# Design review: a minibinder for an integrase-like protein

The target is an integrase-like protein from Herbihabitans rhizosphaerae, possibly a single domain of it.

Target sequence: MTDPVRTRLRTLHVGDRSFAWTAEIAHLPAPGRERCVRVRVWADKNGCRLDAGLLSTAGAGPWGSATDVSHPTPADIRLIVEHASRIGWPADRRGGVFTLTEENSAELRLEQFVVTDPR

Starting binder: QFDALFSARFPRDFQQFWQNFLKSADRYRRNSPGLESSSSAEDDFALIFRWFLQDLRQFLEYWRQQ

Backbone model:
Amino acid sequence: MTDPVRTRLRTLHVGDRSFAWTAEIAHLPAPGRERCVRVRVWADKNGCRLDAGLLSTAGAGPWGSATDVSHPTPADIRLIVEHASRIGWPADRRGGVFTLTEENSAELRLEQFVVTDPR
Amino acid sequence: QFDALFSARFPRDFQQFWQNFLKSADRYRRNSPGLESSSSAEDDFALIFRWFLQDLRQFLEYWRQQ
């Protein structure tokens, strides 16, 4: 049985709107063992979910992803939401998923991340 | 020479992990004000601590496989 407290949604304010969001840390299989942060955002619980996969750009050094502890901030999520809104995320449509990709997010400037295609 | 290099590696790797965590936690705190409904330092600490434990587990697993 899943404990809801362990998977807490946080609330983000962008202008007059509120969004729920979560980030899940995922480690991809060998040999790279890449660390990906999977972001999900909702404007409405019944609305179209926004999905974004993030890879850190903070420098891997000789340790690679083993010491990567990067995590998106509320400011990062604000930028993601603003970008998705600009490119047509239908946040108020019932159901569905809008996915950020390398192609539709090439112009998105996050301090420590780039958007990657779904993995 | 291999033993000397190998025996010093864990403190160095952990120091790098710890420094990366401190930077990320600081960045999170600096980029949260005014954007979230969370009102307490205890709520932020619980999130950061859970996140730390998830990454620490992966760091230790990486190290165990060396």

All structures and changes in binding described here were computed, and none was measured.

## Round 1: Q16R/E36A

Binder Q16, in helix 2, lay against target W63 and T67. E36, in a loop, formed a salt bridge with target R10, hydrogen-bonded to W21 and touched P74. The pair of replacements left predicted affinity about unchanged, and the starting design remained the baseline. R16 kept only T67, and A36 merely grazed target T11. The salt bridge appeared dispensable, unless R16 offset its loss.

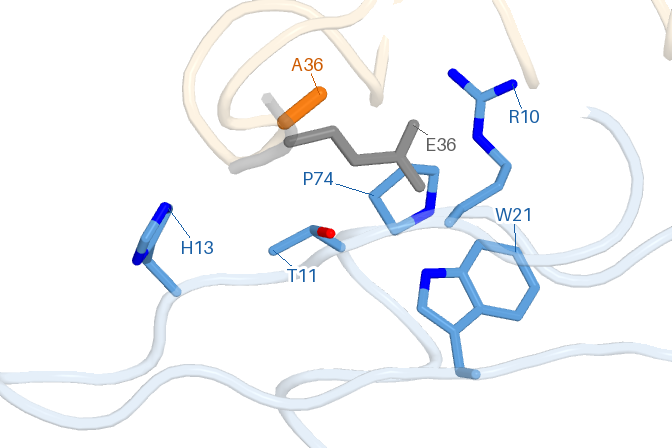
Close-up of E36A near target R10, W21 and P74, with the old side chain gray, the new one orange and target residues blue. Each close-up shows one of several predicted models, with close polar atoms joined by dashes; the text follows the consensus of the predictions, so the two can differ.

## Round 2: F17L/D43E

Binder F17, in helix 2, rested on target T67 and V69, while D43, in helix 3, only brushed R8 and R10. These replacements yielded a much tighter predicted binder, which became the baseline. L17 kept the same partners, E43 had no lasting contact, and binder D55 gained a hydrogen bond to target H27. Leucine may fit this patch better than a bulky ring, and glutamate favors helices more than aspartate does, but neither replacement was tested alone.

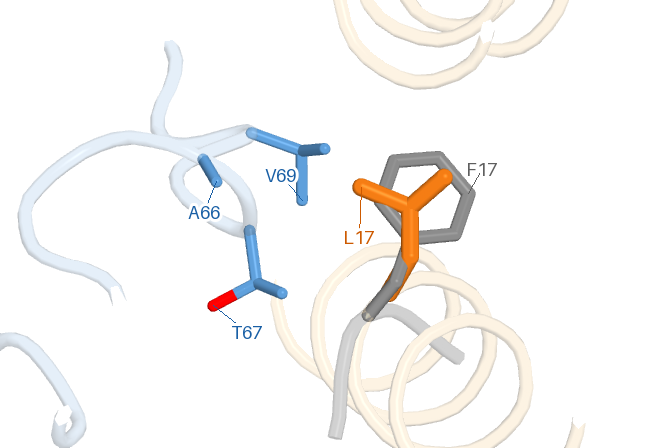
Close-up of F17L with target A66, T67 and V69.

## Round 3: L17F/R27K/L35S

Binder L17 covered target T67 and V69. R27, in helix 2, lay along target T73 and Q112 and formed salt bridges with D76 and E111. Loop residue L35 touched target P74 and A75, with a backbone hydrogen bond to H13. The combination greatly weakened predicted binding and was dropped. No reliable pose emerged, so the cause was unclear; lysine's shorter reach, serine's lack of hydrophobic surface and the returning phenylalanine were all candidates.

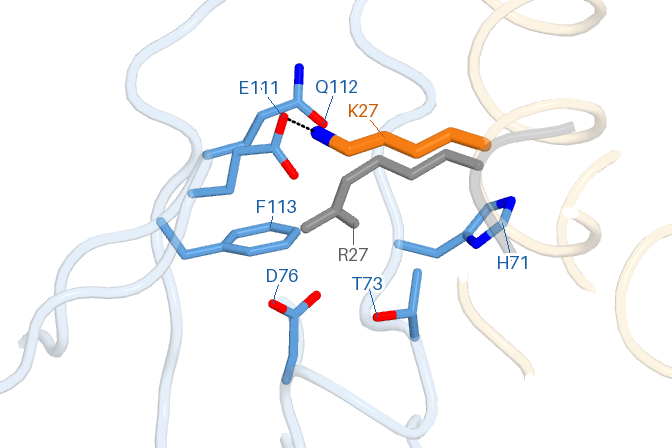
Close-up of R27K with target T73, D76, E111 and Q112.

## Round 4: L17F/F21Y/W63Y

Binder L17 sat against target T67 and V69, F21 skimmed V69, and the binder's W63 had no consistent partner. Relative to the baseline, this variant was predicted to bind far worse, and it was set aside. Each new residue had essentially its predecessor's contacts, which left the drop unexplained. It fitted a preference for leucine at 17, although the tyrosines could also have disturbed the binder's core.

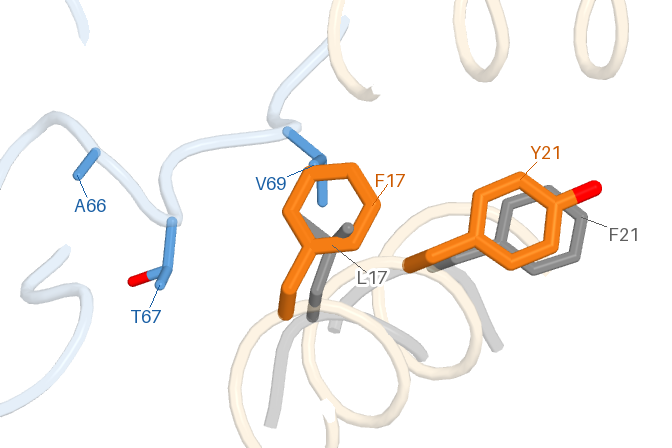
Close-up of L17F/F21Y with target A66, T67 and V69.

## Round 5: Q58A

Binder Q58, in helix 3, leaned on target H27. Its replacement raised predicted affinity and was carried into the baseline. A58 still touched H27, while binder S24 and S39 gained hydrogen bonds to target H71 and R10, respectively. A small, helix-favoring residue probably let the helix settle against H27 without having to immobilize a long polar side chain.

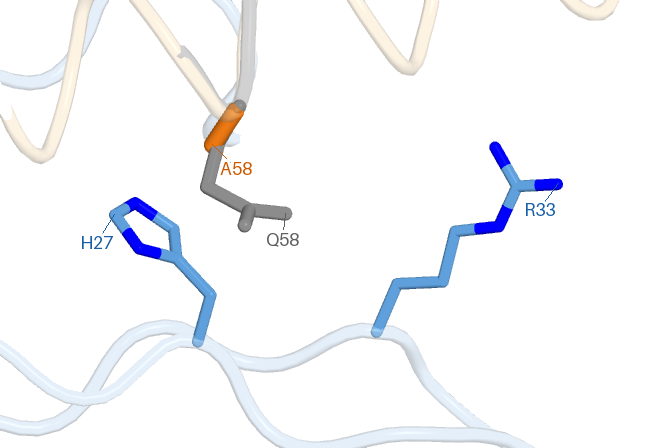
Close-up of Q58A with target H27 and R33.

## Round 6: R27D/S39D/I48A

Binder R27 lay along target T73 and Q112, loop residue S39 hydrogen-bonded to R10, and I48, in helix 3, touched H71. Together the replacements yielded a far looser predicted binder, so the baseline stood. D39 formed salt bridges with target R8 and R10, but D27 and A48 scarcely reached T73 and H71. Lost packing, plus an acid near target D76 and E111, plausibly outweighed the new charge pairs.

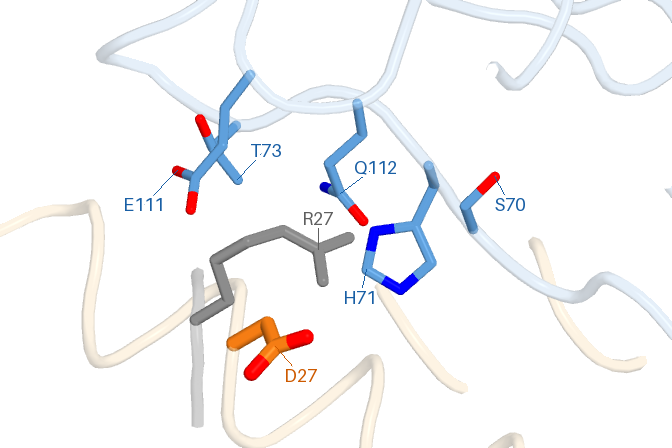
Close-up of R27D with target T73, E111 and Q112.

## Round 7: L47E

Binder L47, in helix 3, rested against target R10. The replacement sharply weakened predicted binding and was not kept. E47 formed salt bridges with target R8 and R10, while binder S24 lost target H71 and binder W51 lost target W21. An arginine offers a nonpolar stem as well as a charge. Leucine probably exploited that stem, whereas glutamate had to shed water in order to pair with the charge.

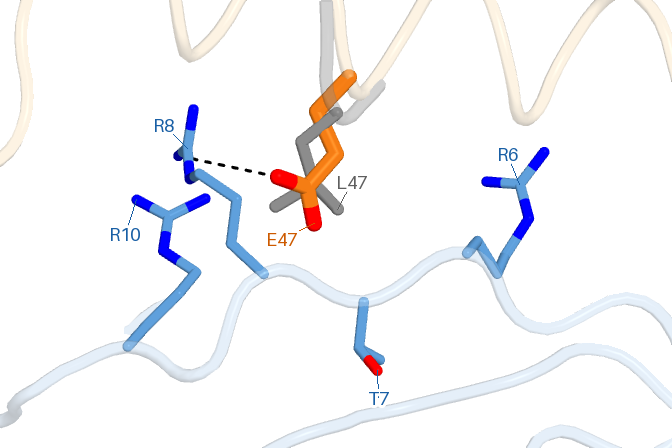
Close-up of L47E with target R8 and R10.

## Round 8: Y28V/W51Y/Q66M

Binder Y28, in helix 2, hydrogen-bonded to target R10 and contacted H71, T73 and P74. W51, in helix 3, spanned target W21, A23, I25 and H71 and hydrogen-bonded to the A23 backbone. The terminal Q66 had no regular partner. This variant was predicted to bind far worse than the baseline and was discarded. It had no trustworthy pose to inspect. Valine could supply neither tyrosine's reach nor its hydroxyl, but the loss could not be assigned to any one replacement.

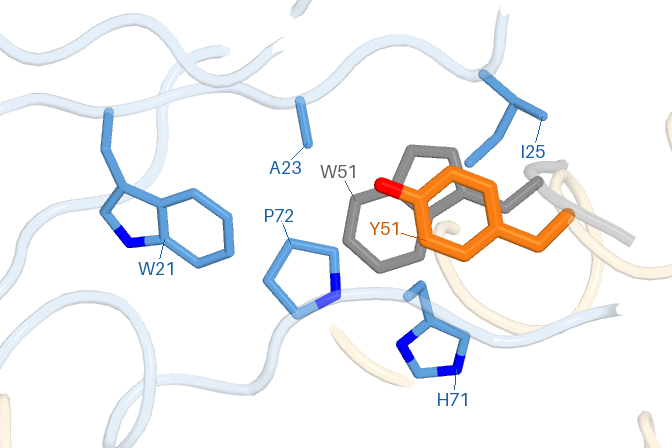
Close-up of W51Y, laid onto the baseline's pose, with target W21, A23, I25 and H71.

## Round 9: E36V

Binder E36 paired with target R10, hydrogen-bonded to W21 and touched P74. Valine kept predicted affinity about level, and the baseline was retained. V36 held only P74, but binder E43 picked up a salt bridge to target R10, and binder L35 reached target L12 and R78. As in round 1, the glutamate seemed optional, here perhaps because its neighbors compensated.

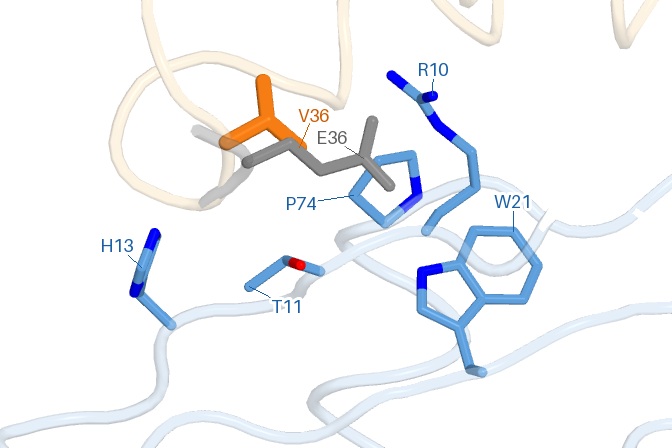
Close-up of E36V with target R10, W21 and P74.

## Round 10: N31G/I48L

Binder N31, in helix 2, nestled against target T73 and A75 and shared a backbone hydrogen bond with A75. I48 contacted target H71. The pair yielded a looser predicted binder and was not adopted. G31 kept only the backbone bond, and L48 still met H71. The missing side chain at 31 was a plausible cause, though this round could not separate the replacements.

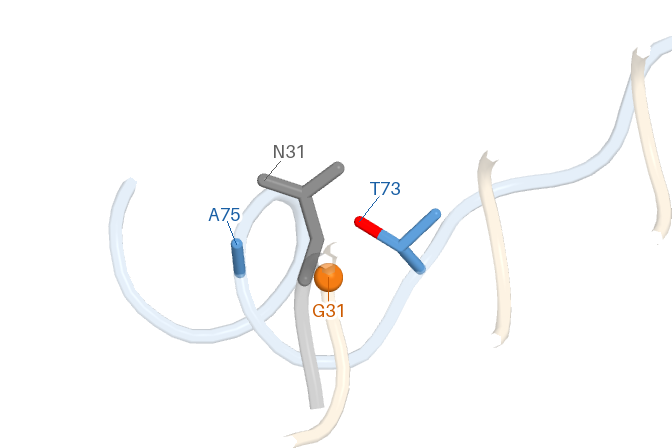
Close-up of N31G with target T73 and A75.

## Round 11: N31G

Here the only change was at binder N31, the residue against target T73 and A75. It weakened predicted binding, leaving the baseline in place. The backbone bond to A75 again survived without the side-chain packing. Glycine was therefore costly by itself, probably through that lost contact and added flexibility in the helix.

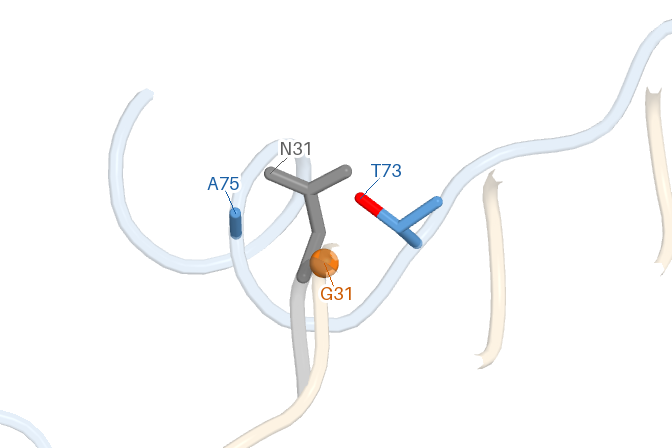
Close-up of N31G alone with target T73 and A75.

## Round 12: F21Y/E43G/F52H

Binder F21 lightly touched target V69, E43 brushed R8 and R10, and F52, in helix 3, pressed against V69. The variant was predicted to bind far worse than the baseline and was abandoned. Its pose was too uncertain to interpret. More polar rings beside a valine, and a glycine within a helix, could each have harmed the interface or the fold.

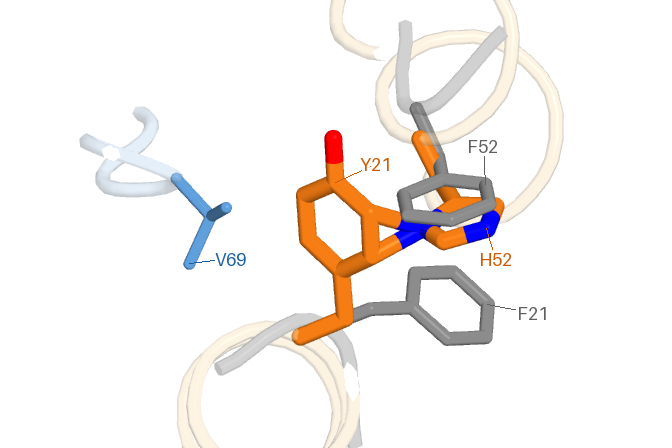
Close-up of F52H/F21Y with target V69.

## Round 13: E36L/S38N/F59V

Binder E36 engaged target R10, W21 and P74, loop residue S38 had no stable contact, and F59, in helix 3, grazed A66. The replacements lowered predicted affinity and were not retained. L36 met target L12 and P74, N38 brushed T11, and V59 touched target W63. Binder Q16 lost its contact with target T67, and N20 lost a hydrogen bond there. Since position 36 had tolerated other residues, suspicion fell on F59V, without proof.

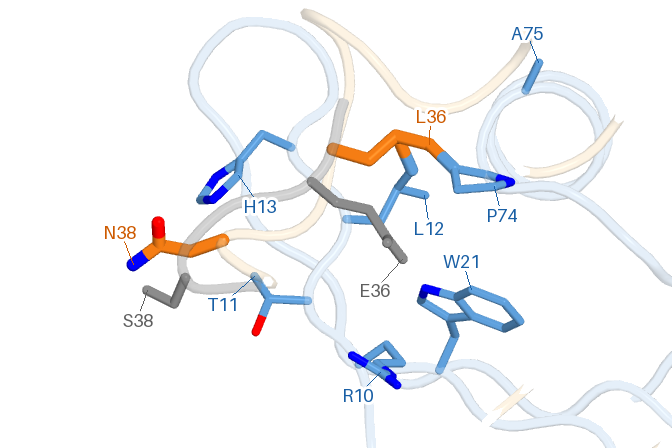
Close-up of E36L/S38N with target R10, T11, L12, W21 and P74.

## Round 14: I48L

Binder I48 sat against target H71. Leucine alone yielded a looser predicted binder, and the baseline did not change. L48 still touched H71, but binder S24 lost its hydrogen bond to that histidine. With these neighbors, including binder W51, the different branching may have subtly altered the fit around H71.

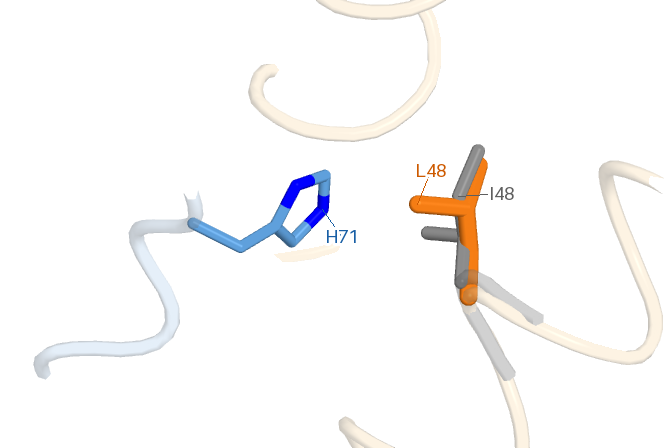
Close-up of I48L with target H71.

## Round 15: S39N

Binder S39 hydrogen-bonded to target R10 from the loop. The replacement left predicted binding essentially as it was and was not taken forward. N39 touched R10 without the hydrogen bond, suggesting that this bond contributed little or was easily offset.

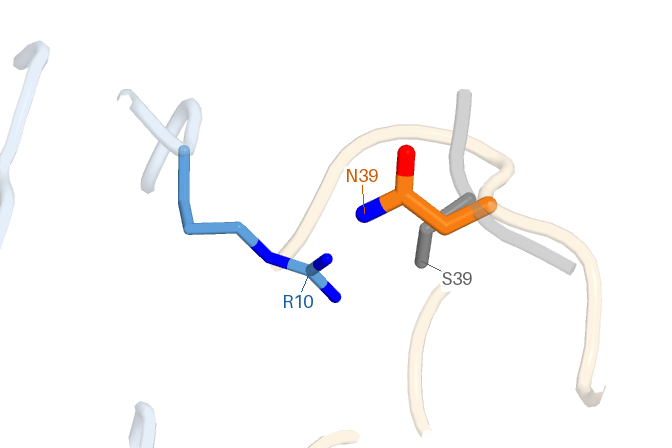
Close-up of S39N with target R10.

## Round 16: N31G/L47E

Binder N31 contacted target T73 and A75, and L47 lay against R10. Relative to the baseline, the pair was predicted to bind far worse, and it was dropped. G31 retained only its backbone bond, and E47 again formed salt bridges with target R8 and R10. Each had been harmful alone, and neither rescued the other.

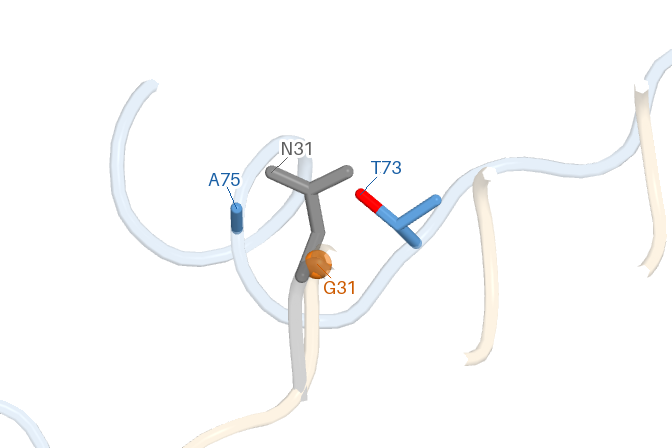
Close-up of N31G with target T73 and A75, in the N31G/L47E variant.

## Round 17: W51M

Binder W51 covered target W21, A23, I25 and H71 and hydrogen-bonded to the A23 backbone. Methionine lowered predicted affinity greatly, so the baseline held. M51 reached only I25 and H71, and binder S24 and Y28 both lost H71. Hydrophobicity alone seemed insufficient; the site probably needed a broad ring, a hydrogen-bond donor or both.

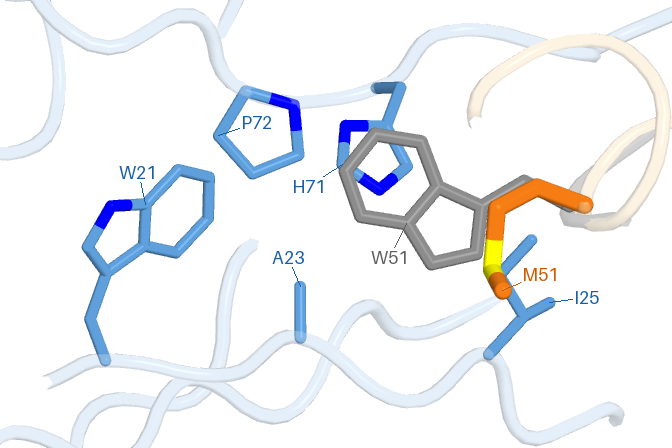
Close-up of W51M with target W21, A23, I25 and H71.

## Round 18: A58E

Binder A58 touched target H27. Glutamate yielded a looser predicted binder and was passed over. E58 kept H27 and added a salt bridge to target R33, while binder N20 and S24 lost hydrogen bonds to target T67 and H71. Both glutamine and glutamate had now trailed alanine, suggesting that small size mattered more here than charge pairing.

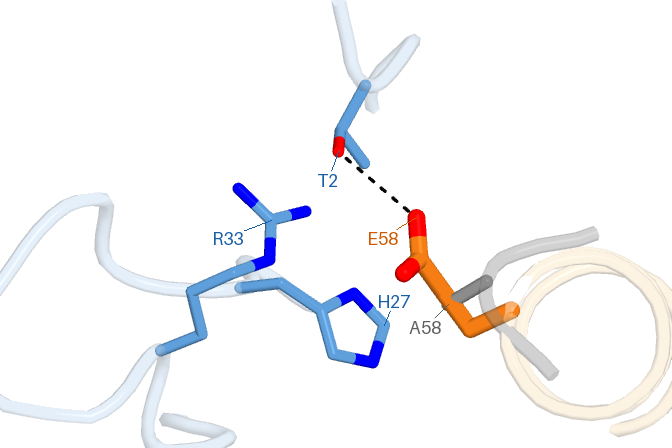
Close-up of A58E with target H27 and R33.

## Round 19: D13N/I48L/W51Y

Binder D13, in helix 2, rested on target W63, and I48 on H71. W51 spanned target W21, A23, I25 and H71 and bonded to the A23 backbone. The combination strengthened predicted binding and became the baseline. N13 and L48 kept their partners. Y51 gave up W21 but, unlike methionine, preserved the A23 hydrogen bond, and binder Y28 gained target P72.

I48L had been harmful alone, so context mattered. Leucine may fit better beside the smaller tyrosine, or removing the charge at 13 may have outweighed its cost. No variant isolated the source of the gain.

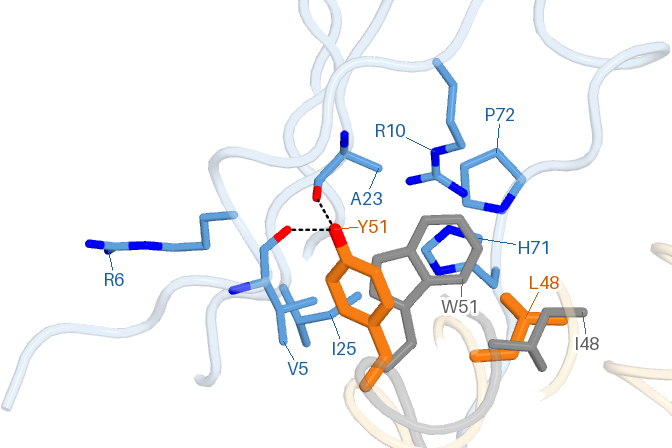
Close-up of W51Y/I48L with target A23, I25, H71 and P72.

## The final design

The best design came from round 19 and carried D13N/F17L/D43E/I48L/W51Y/Q58A. It was predicted to bind far better than the start, with a confidently modelled interface.

Final binder: QFDALFSARFPRNFQQLWQNFLKSADRYRRNSPGLESSSSAEEDFALLFRYFLQDLRAFLEYWRQQ

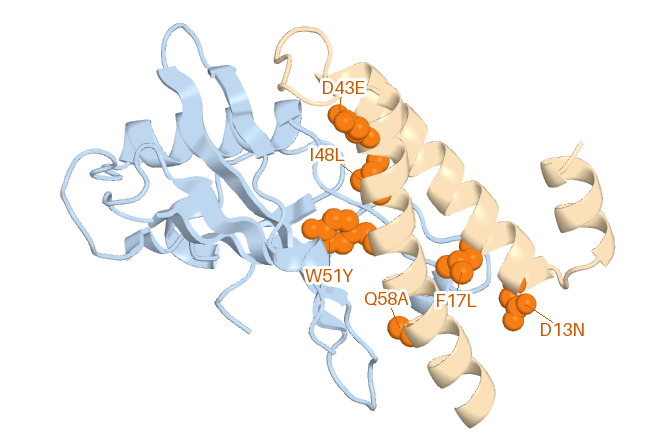
The whole final complex, with the target pale blue, the binder pale orange and side chains that differ from the start as orange spheres.

## What the target wants

Along helix 2, the predictions favored designs with leucine at binder position 17 against target T67 and V69, and a side chain at 31, here asparagine, against T73 and A75. Binder R27 faced the acidic target D76 and E111, Y28 lay across H71 to P74, and loop residue L35 covered P74 and A75. These were changed only in combinations, all with much weaker predicted binding, so keeping them is prudent. Binder N20 and D55, with polar bonds to target T67, H27 and R35, went untested.

Along helix 3, the predictions favored leucine at 47 against target R8 and R10, an aromatic hydrogen-bond donor at 51 for the A23 backbone, and alanine at 58 beside H27. The best design also kept hydrophobic residues at 48 against target H71 and at 52 against V69; the choice at 48 appeared to depend on the rest of the sequence. Loop positions 36 and 39 tolerated some change.

The predictions argued against glycine at 31, methionine at 51, and acids at 47 or 58. Acids added at 39, 47 and 58 all formed salt bridges with target arginines, yet each of those variants was predicted to bind worse. Close packing was the better guide.